# A minibinder for the PH domain of sterol 3-beta-glucosyltransferase

The binder covered a surface of strands, loops and one helix on the PH domain of Yarrowia lipolytica sterol 3-beta-glucosyltransferase, where hydrophobic side chains lay alongside acidic ones. All structures and changes in binding described here were computed, not measured.

Target sequence: ANIRSGTLVKARKRSLREGTRYWCVLKNDSFSYYPDSTDVYFPAGTIDLSEALAAELCDDEGDVTEPESFRIVMPKKSVLFKADSHSAAHEWVKALQKEIF

Starting binder, 78 residues: VSALVRRIFRRNEKLLDYLFRRYLRFQLKENADSDESEAEQVARLEEIFFRKRYRNLGRYAQREQREEERRRRRRRRR

Co-folded model of the target and the binder:
Amino acid sequence: ANIRSGTLVKARKRSLREGTRYWCVLKNDSFSYYPDSTDVYFPAGTIDLSEALAAELCDDEGDVTEPESFRIVMPKKSVLFKADSHSAAHEWVKALQKEIF
Amino acid sequence: VSALVRRIFRRNEKLLDYLFRRYLRFQLKENADSDESEAEQVARLEEIFFRKRYRNLGRYAQREQREEERRRRRRRRR
Repeated sequence: ANIRSGTLVKARKRSLREGTRYWCVLKNDSFSYYPDSTDVYFPAGTIDLSEALAAELCDDEGDVTEPESFRIVMPKKSVLFKADSHSAAHEWVKALQKEIF
Repeated sequence: VSALVRRIFRRNEKLLDYLFRRYLRFQLKENADSDESEAEQVARLEEIFFRKRYRNLGRYAQREQREEERRRRRRRRR
């Protein structure tokens, strides 16, 4: 069963202004994103959490804070997402940390 | 342990320290009403974070090593 699912905006590169909305599904070792919630057969992409280094809110010091955004940190890159609210982003990070750590 | 694997670990040391500090801040806030002292929480969280992160980084490094070996085999064939 899915640990958490919902709609998120996935950033293109580092810009949430040009992001795409996906139906996201968190499972034990994977975070997958699908074009919409009615077709979960072929994900647009999957993030392998067994290689993930962290999940964290986008509250970096010294720059603009995006309270509704979080990122999944992989060895080569970070993948940036925006939720519908700060509370939603916080819950996604909490769930991701539990599965990564 | 190959030179590539060692290089990957060395290059990520500072990143892991940075990520640990952010992980710690988040977790301490989440468990503000814990019965553990802060020192006990930090020790436990440090062990969890670095053990699992070195494991995950190791998985990534092994995959990178397999890919490099695949590229070397392709270059040897014409």

The binder's first helix reached the target's strands, its acidic D59 and D60, and the helix bearing H90 and Q97. Its second helix lay against target residues L49 to L53, P75 and the terminal F101. Each step altered the current lead, initially this design.

## 1. K52R

K52R, in the binder's second helix, was predicted to disfavor binding to the target. Both lysine and arginine rested against target F101 and hydrogen-bonded to its backbone. Charge and partners were preserved, so the contacts did not explain the decline. K52 stayed.

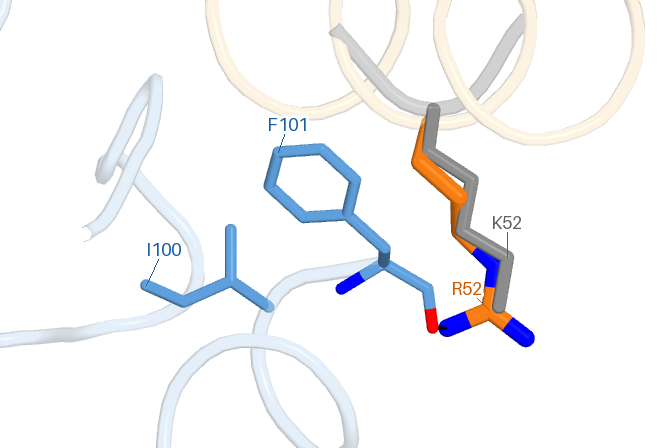
K52R beside target I100 and F101, with the old side chain gray, the new one orange and target residues blue. The close-ups each come from a single predicted structure, whose polar contacts are dashed; the discussion ignores those that don't recur across predictions.

## 2. Y23F

Y23F, in the first helix: essentially no change in predicted binding. With or without its hydroxyl, the ring lay against target Q97 and F101, suggesting that the hydroxyl added little. Binder F26 lost contact with target L57. The starting design remained the current lead.

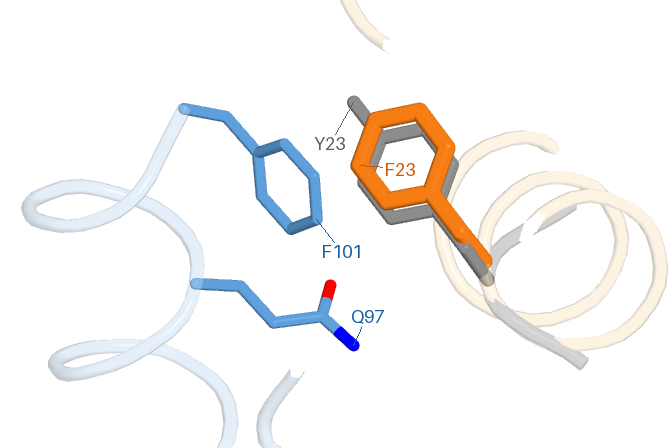
Y23F with target Q97 and F101.

## 3. R53I

Given R53I in the second helix, the variant was expected to surpass the current lead in binding. Arginine had hydrogen-bonded to the backbone of target A52, L53 and I100 and pressed against L53, I100 and F101. Isoleucine kept only the packing with L53 and F101.

Binder Y60 gained contact with target K76, while binder L16 and L19 left target L53 and binder N56 lost its bond to the target's L49 backbone. A smaller, uncharged residue may have suited this hydrophobic patch enough to offset the losses. R53I was carried forward.

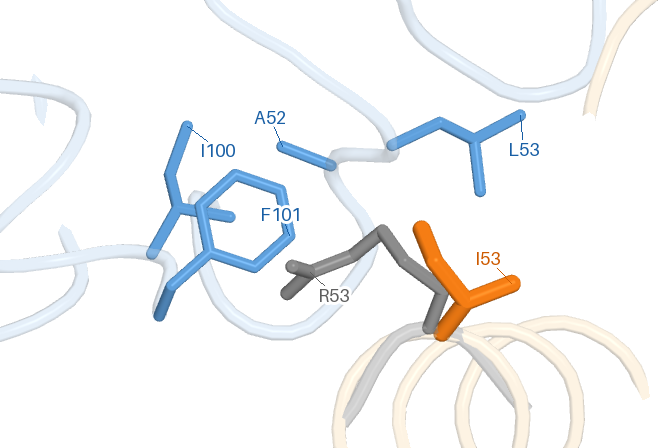
R53I among target A52, L53, I100 and F101.

## 4. Y23F with I53 in place

Y23F, repeated on the new lead, had a neutral influence on predicted binding. The ring again met target Q97 and F101 in either form, supporting the idea that the hydroxyl was dispensable. The substitution was not adopted.

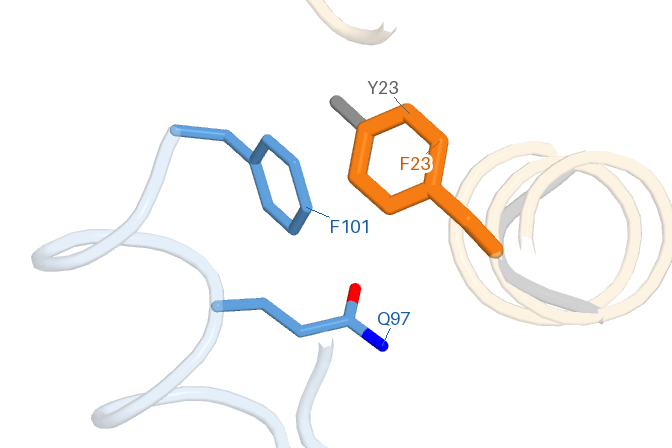
Y23F next to target Q97 and F101.

## 5. Y60W

Y60W, in the second helix: a worse binder by prediction. Tryptophan touched the same target loop residues as tyrosine, E51, P75 and K76. The larger ring may have fitted less comfortably, though the contacts showed no cause. Y60 was retained.

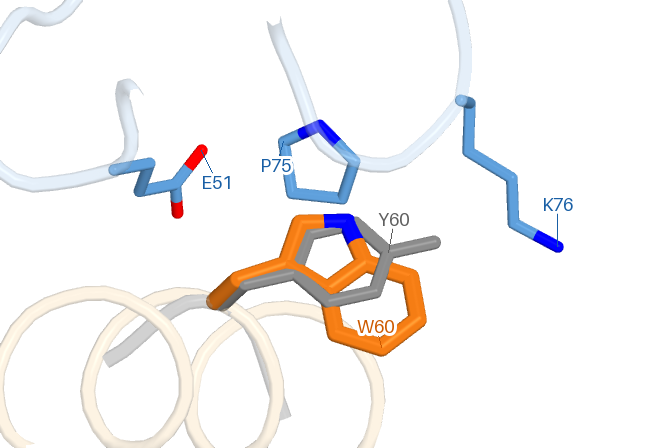
Y60W against target E51, P75 and K76.

## 6. F49M and N56S

With F49M and N56S in the second helix, the variant was expected to fall far short of the current lead. Methionine preserved phenylalanine's contact with target F101. Serine kept asparagine's contact with target E51 and its bond to the A52 backbone, but exchanged packing against S50 for a backbone hydrogen bond.

Binder I53 lost target F101 and binder Y60 lost target E51, although binder K52 and L57 gained contacts. Neither substitution was tested alone, so the cost could not be assigned. Both were dropped.

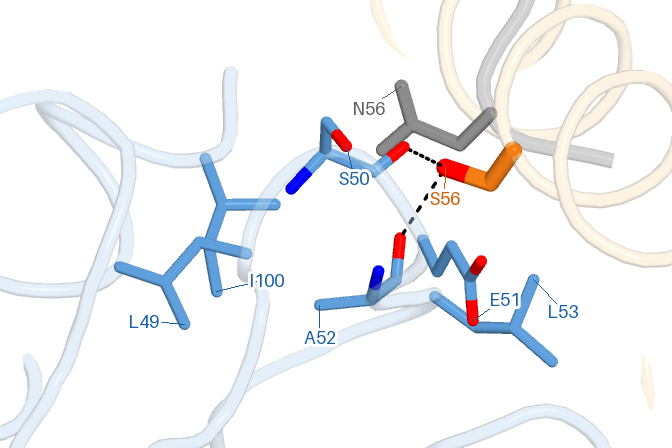
N56S near target L49 to L53 and I100.

## 7. L57M

L57M, in the binder's second helix, strongly disfavored binding in the prediction. Leucine had rested on L53 in a target strand, whereas methionine found no lasting partner. Binder I53 also came away from target L53 and F101, while binder K52 formed new bonds to the target backbone. Leucine's branched shape may have seated the helix in a way that flexible methionine could not. The leucine stayed.

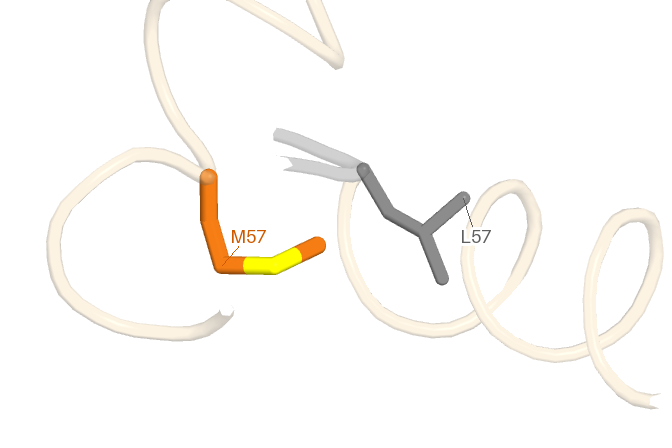
L57M, with the old binder overlaid on the new pose and no target residue near enough to draw.

## 8. F26S

F26S, in the first helix: about the same computed binding. Phenylalanine had spanned target L57, H90, V93, K94 and Q97, and serine held none of them. Binder Y23 and Q27 also lost interactions with target Q97, and binder E30 its hydrogen bond to target H90.

New packing of binder Y18 against target E56, and binder L57 against target P75, may have compensated, or the ring may have contributed less than its reach implied. The current lead was unchanged.

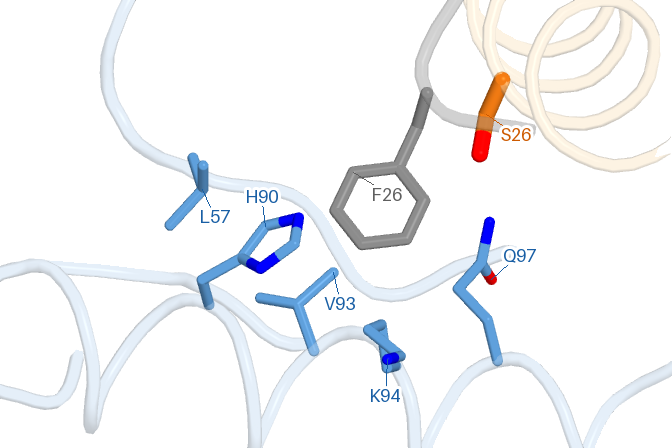
F26S facing target L57, H90, V93, K94 and Q97.

## 9. L15A

Given L15A in the first helix, the variant was expected to bind far less well than the current lead. Neither residue touched the target steadily, yet binder L19, I53 and N56 lost their packing with target A54, F101 and S50, respectively. Binder K52 gained bonds to the target backbone. The leucine may have supported the binder's own fold, positioning both helices indirectly. L15 was kept.

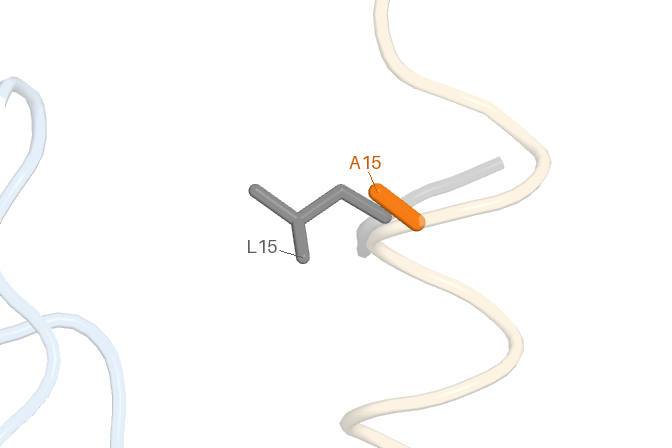
L15A, with no target residue close enough to show.

## 10. R63H

R63H, in the second helix, was modelled as unfavorable for binding. Arginine had lain against target E51 and formed a salt bridge with it. Histidine, shorter and mostly uncharged, made no persistent contact, and binder N56 loosened from target S50 and A52. The missing charge pair plausibly outweighed new contacts from binder L19 and K52. R63 remained.

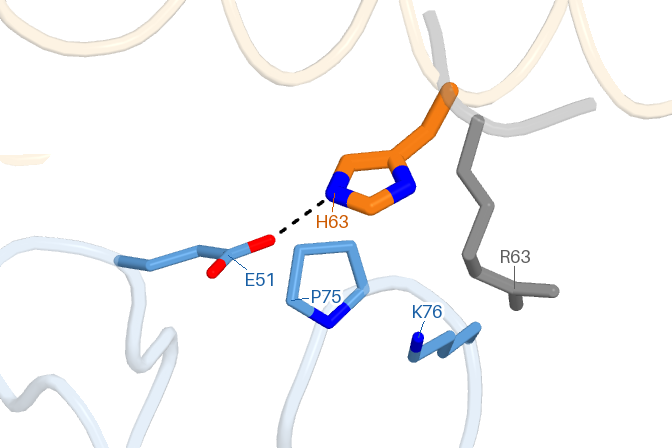
R63H near target E51, P75 and K76, with the old binder overlaid on the new pose.

## 11. Y18S

Y18S, in the first helix: no clear change in predicted binding. Tyrosine's hydrogen bond to target D60 disappeared, and serine offered no replacement. Binder R22 lost its salt bridge to target D59 and its bond to the target's L57 backbone, and binder L19 left target A54. The polar links may have been worth little because water competed for them. Y18 was retained.

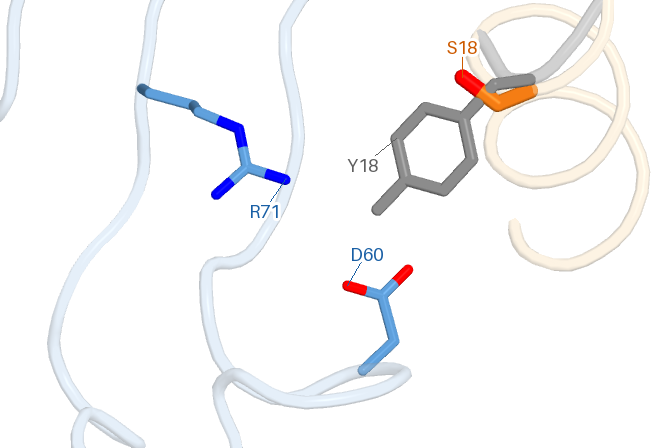
Y18S beside target D60 and R71.

## 12. Y23D and Y60F

With Y23D and Y60F, one in each helix, the variant was expected to trail the current lead by a wide margin. The tyrosines had met target Q97 and F101, and target E51, P75 and K76, respectively. The variant could not be placed reliably on the target, so its contacts were unknown. A charge beside target F101 or the missing hydroxyl at binder position 60 could each have hurt. Neither substitution was kept.

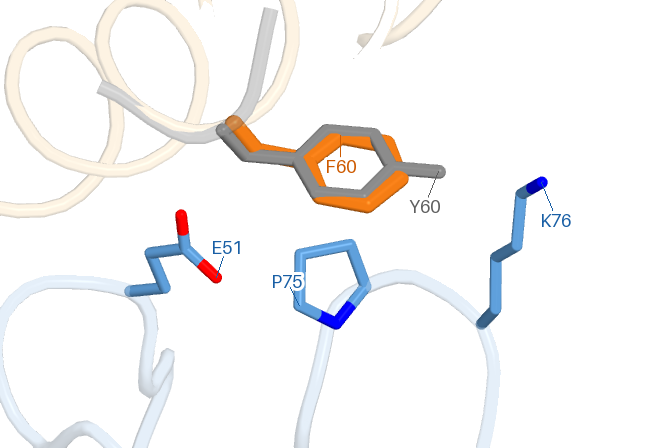
Y60F with target E51, P75 and K76.

## 13. L57H and R59K

L57H and R59K, both in the second helix, were together predicted to disfavor binding strongly. Histidine only grazed target L53, where leucine had packed, and lysine lost arginine's contact with target S50. Binder I53 and N56 also shed contacts. The result fitted the preference for leucine suggested by step 7, but R59K might have contributed. The pair was discarded.

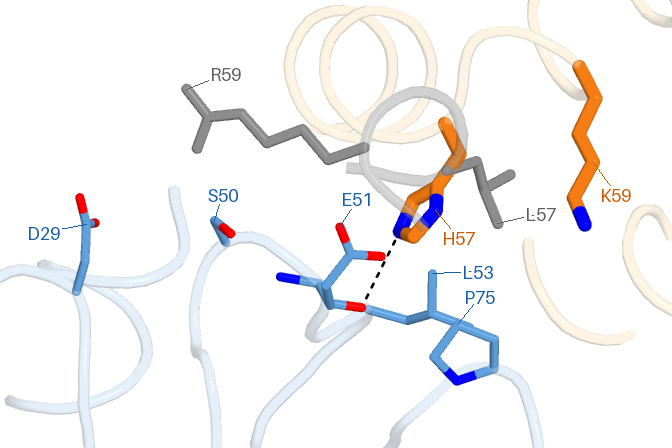
L57H and R59K with target D29, S50, E51, L53 and P75.

## 14. F26L and I53L

F26L in the first helix with I53L in the second: a far worse binder, as computed. Binder L26 still touched target H90, K94 and Q97 but no longer L57 or V93. The leucine at binder position 53 kept target L53 and lost F101, and binder Y23 and Q27 let go of target Q97. The earlier tolerance of F26S cast some suspicion on I53L, but neither substitution was isolated. The current lead stood.

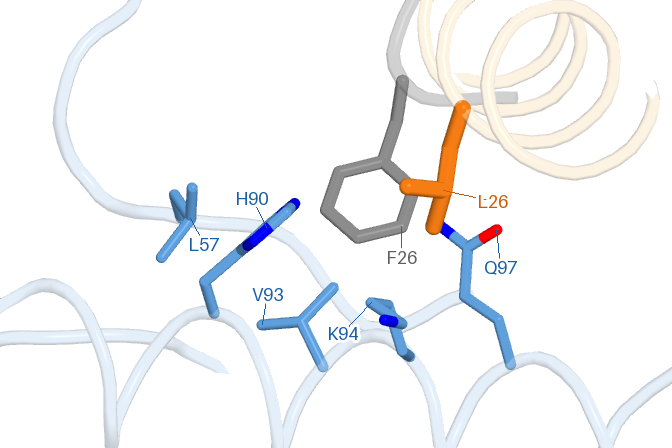
F26L opposite target L57, H90, V93, K94 and Q97.

## 15. F26R

Given F26R, the variant was expected to roughly equal the current lead in binding. In place of phenylalanine's broad packing, arginine merely brushed H90, V93 and Q97 on the target helix. As with serine, neighboring hydrogen bonds to that helix vanished and binder L57 gained target P75. The ring again appeared replaceable, but F26R was not adopted.

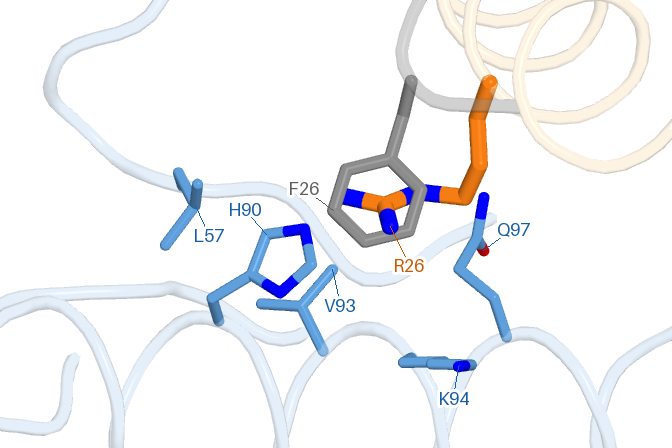
F26R near target L57, H90, V93, K94 and Q97.

## 16. I53S and E64V

I53S and E64V, in the second helix, were together predicted to favor binding. Serine traded isoleucine's packing with target L53 and F101 for a hydrogen bond to the L53 backbone. Binder position 64 had no stable target contact before or after.

Binder L16 regained target L53, binder N56 its bond to the target's L49 backbone, and binder L57 its contact with target P75, while binder Y60 lost target K76. The small serine may have let its neighbors settle, and removing glutamate may have eased repulsion from the acidic site. Their effects could not be separated, and both were carried forward.

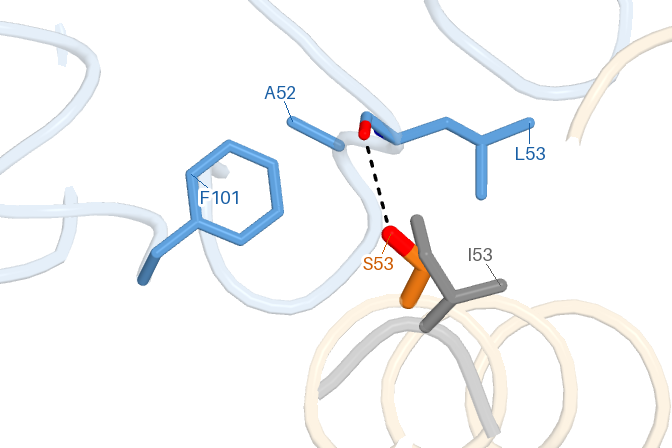
I53S beside target A52, L53 and F101.

## The resulting design and the target's preferences

The best design came from step 16 and differed from the start by R53S and E64V. Its predicted binding was far better than the starting design's, and its interface was modelled with confidence.

Final sequence: VSALVRRIFRRNEKLLDYLFRRYLRFQLKENADSDESEAEQVARLEEIFFRKSYRNLGRYAQRVQREEERRRRRRRRR

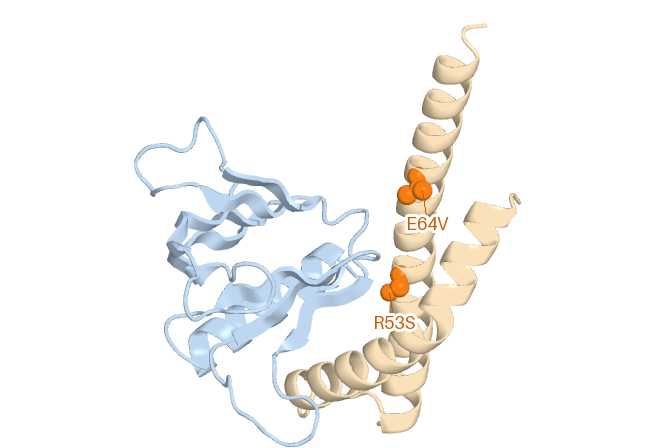
The final complex, with the target pale blue, the binder pale orange and side chains that differ from the start as orange spheres.

The predictions favored a closely fitted second helix, with binder L57 against target L53 and P75, tyrosine over tryptophan at 60, arginine at 63 to pair with target E51, and lysine over arginine at 52 beside target F101. Binder position 53 did better with isoleucine than arginine, and better again with serine when E64V accompanied it. Binder F49 and N56 supplied aromatic packing and bonds to the target backbone, and fared badly when replaced together.

In the first helix, the predictions favored leucine at 15 despite its lack of steady target contact. They accepted either tyrosine or phenylalanine at 23 and tolerated serine at 18 and serine or arginine at 26. Beyond the unfavorable pairs, whose causes remained unresolved, they argued most strongly against trimming binder L15 to alanine or exchanging binder L57 even for similarly hydrophobic methionine.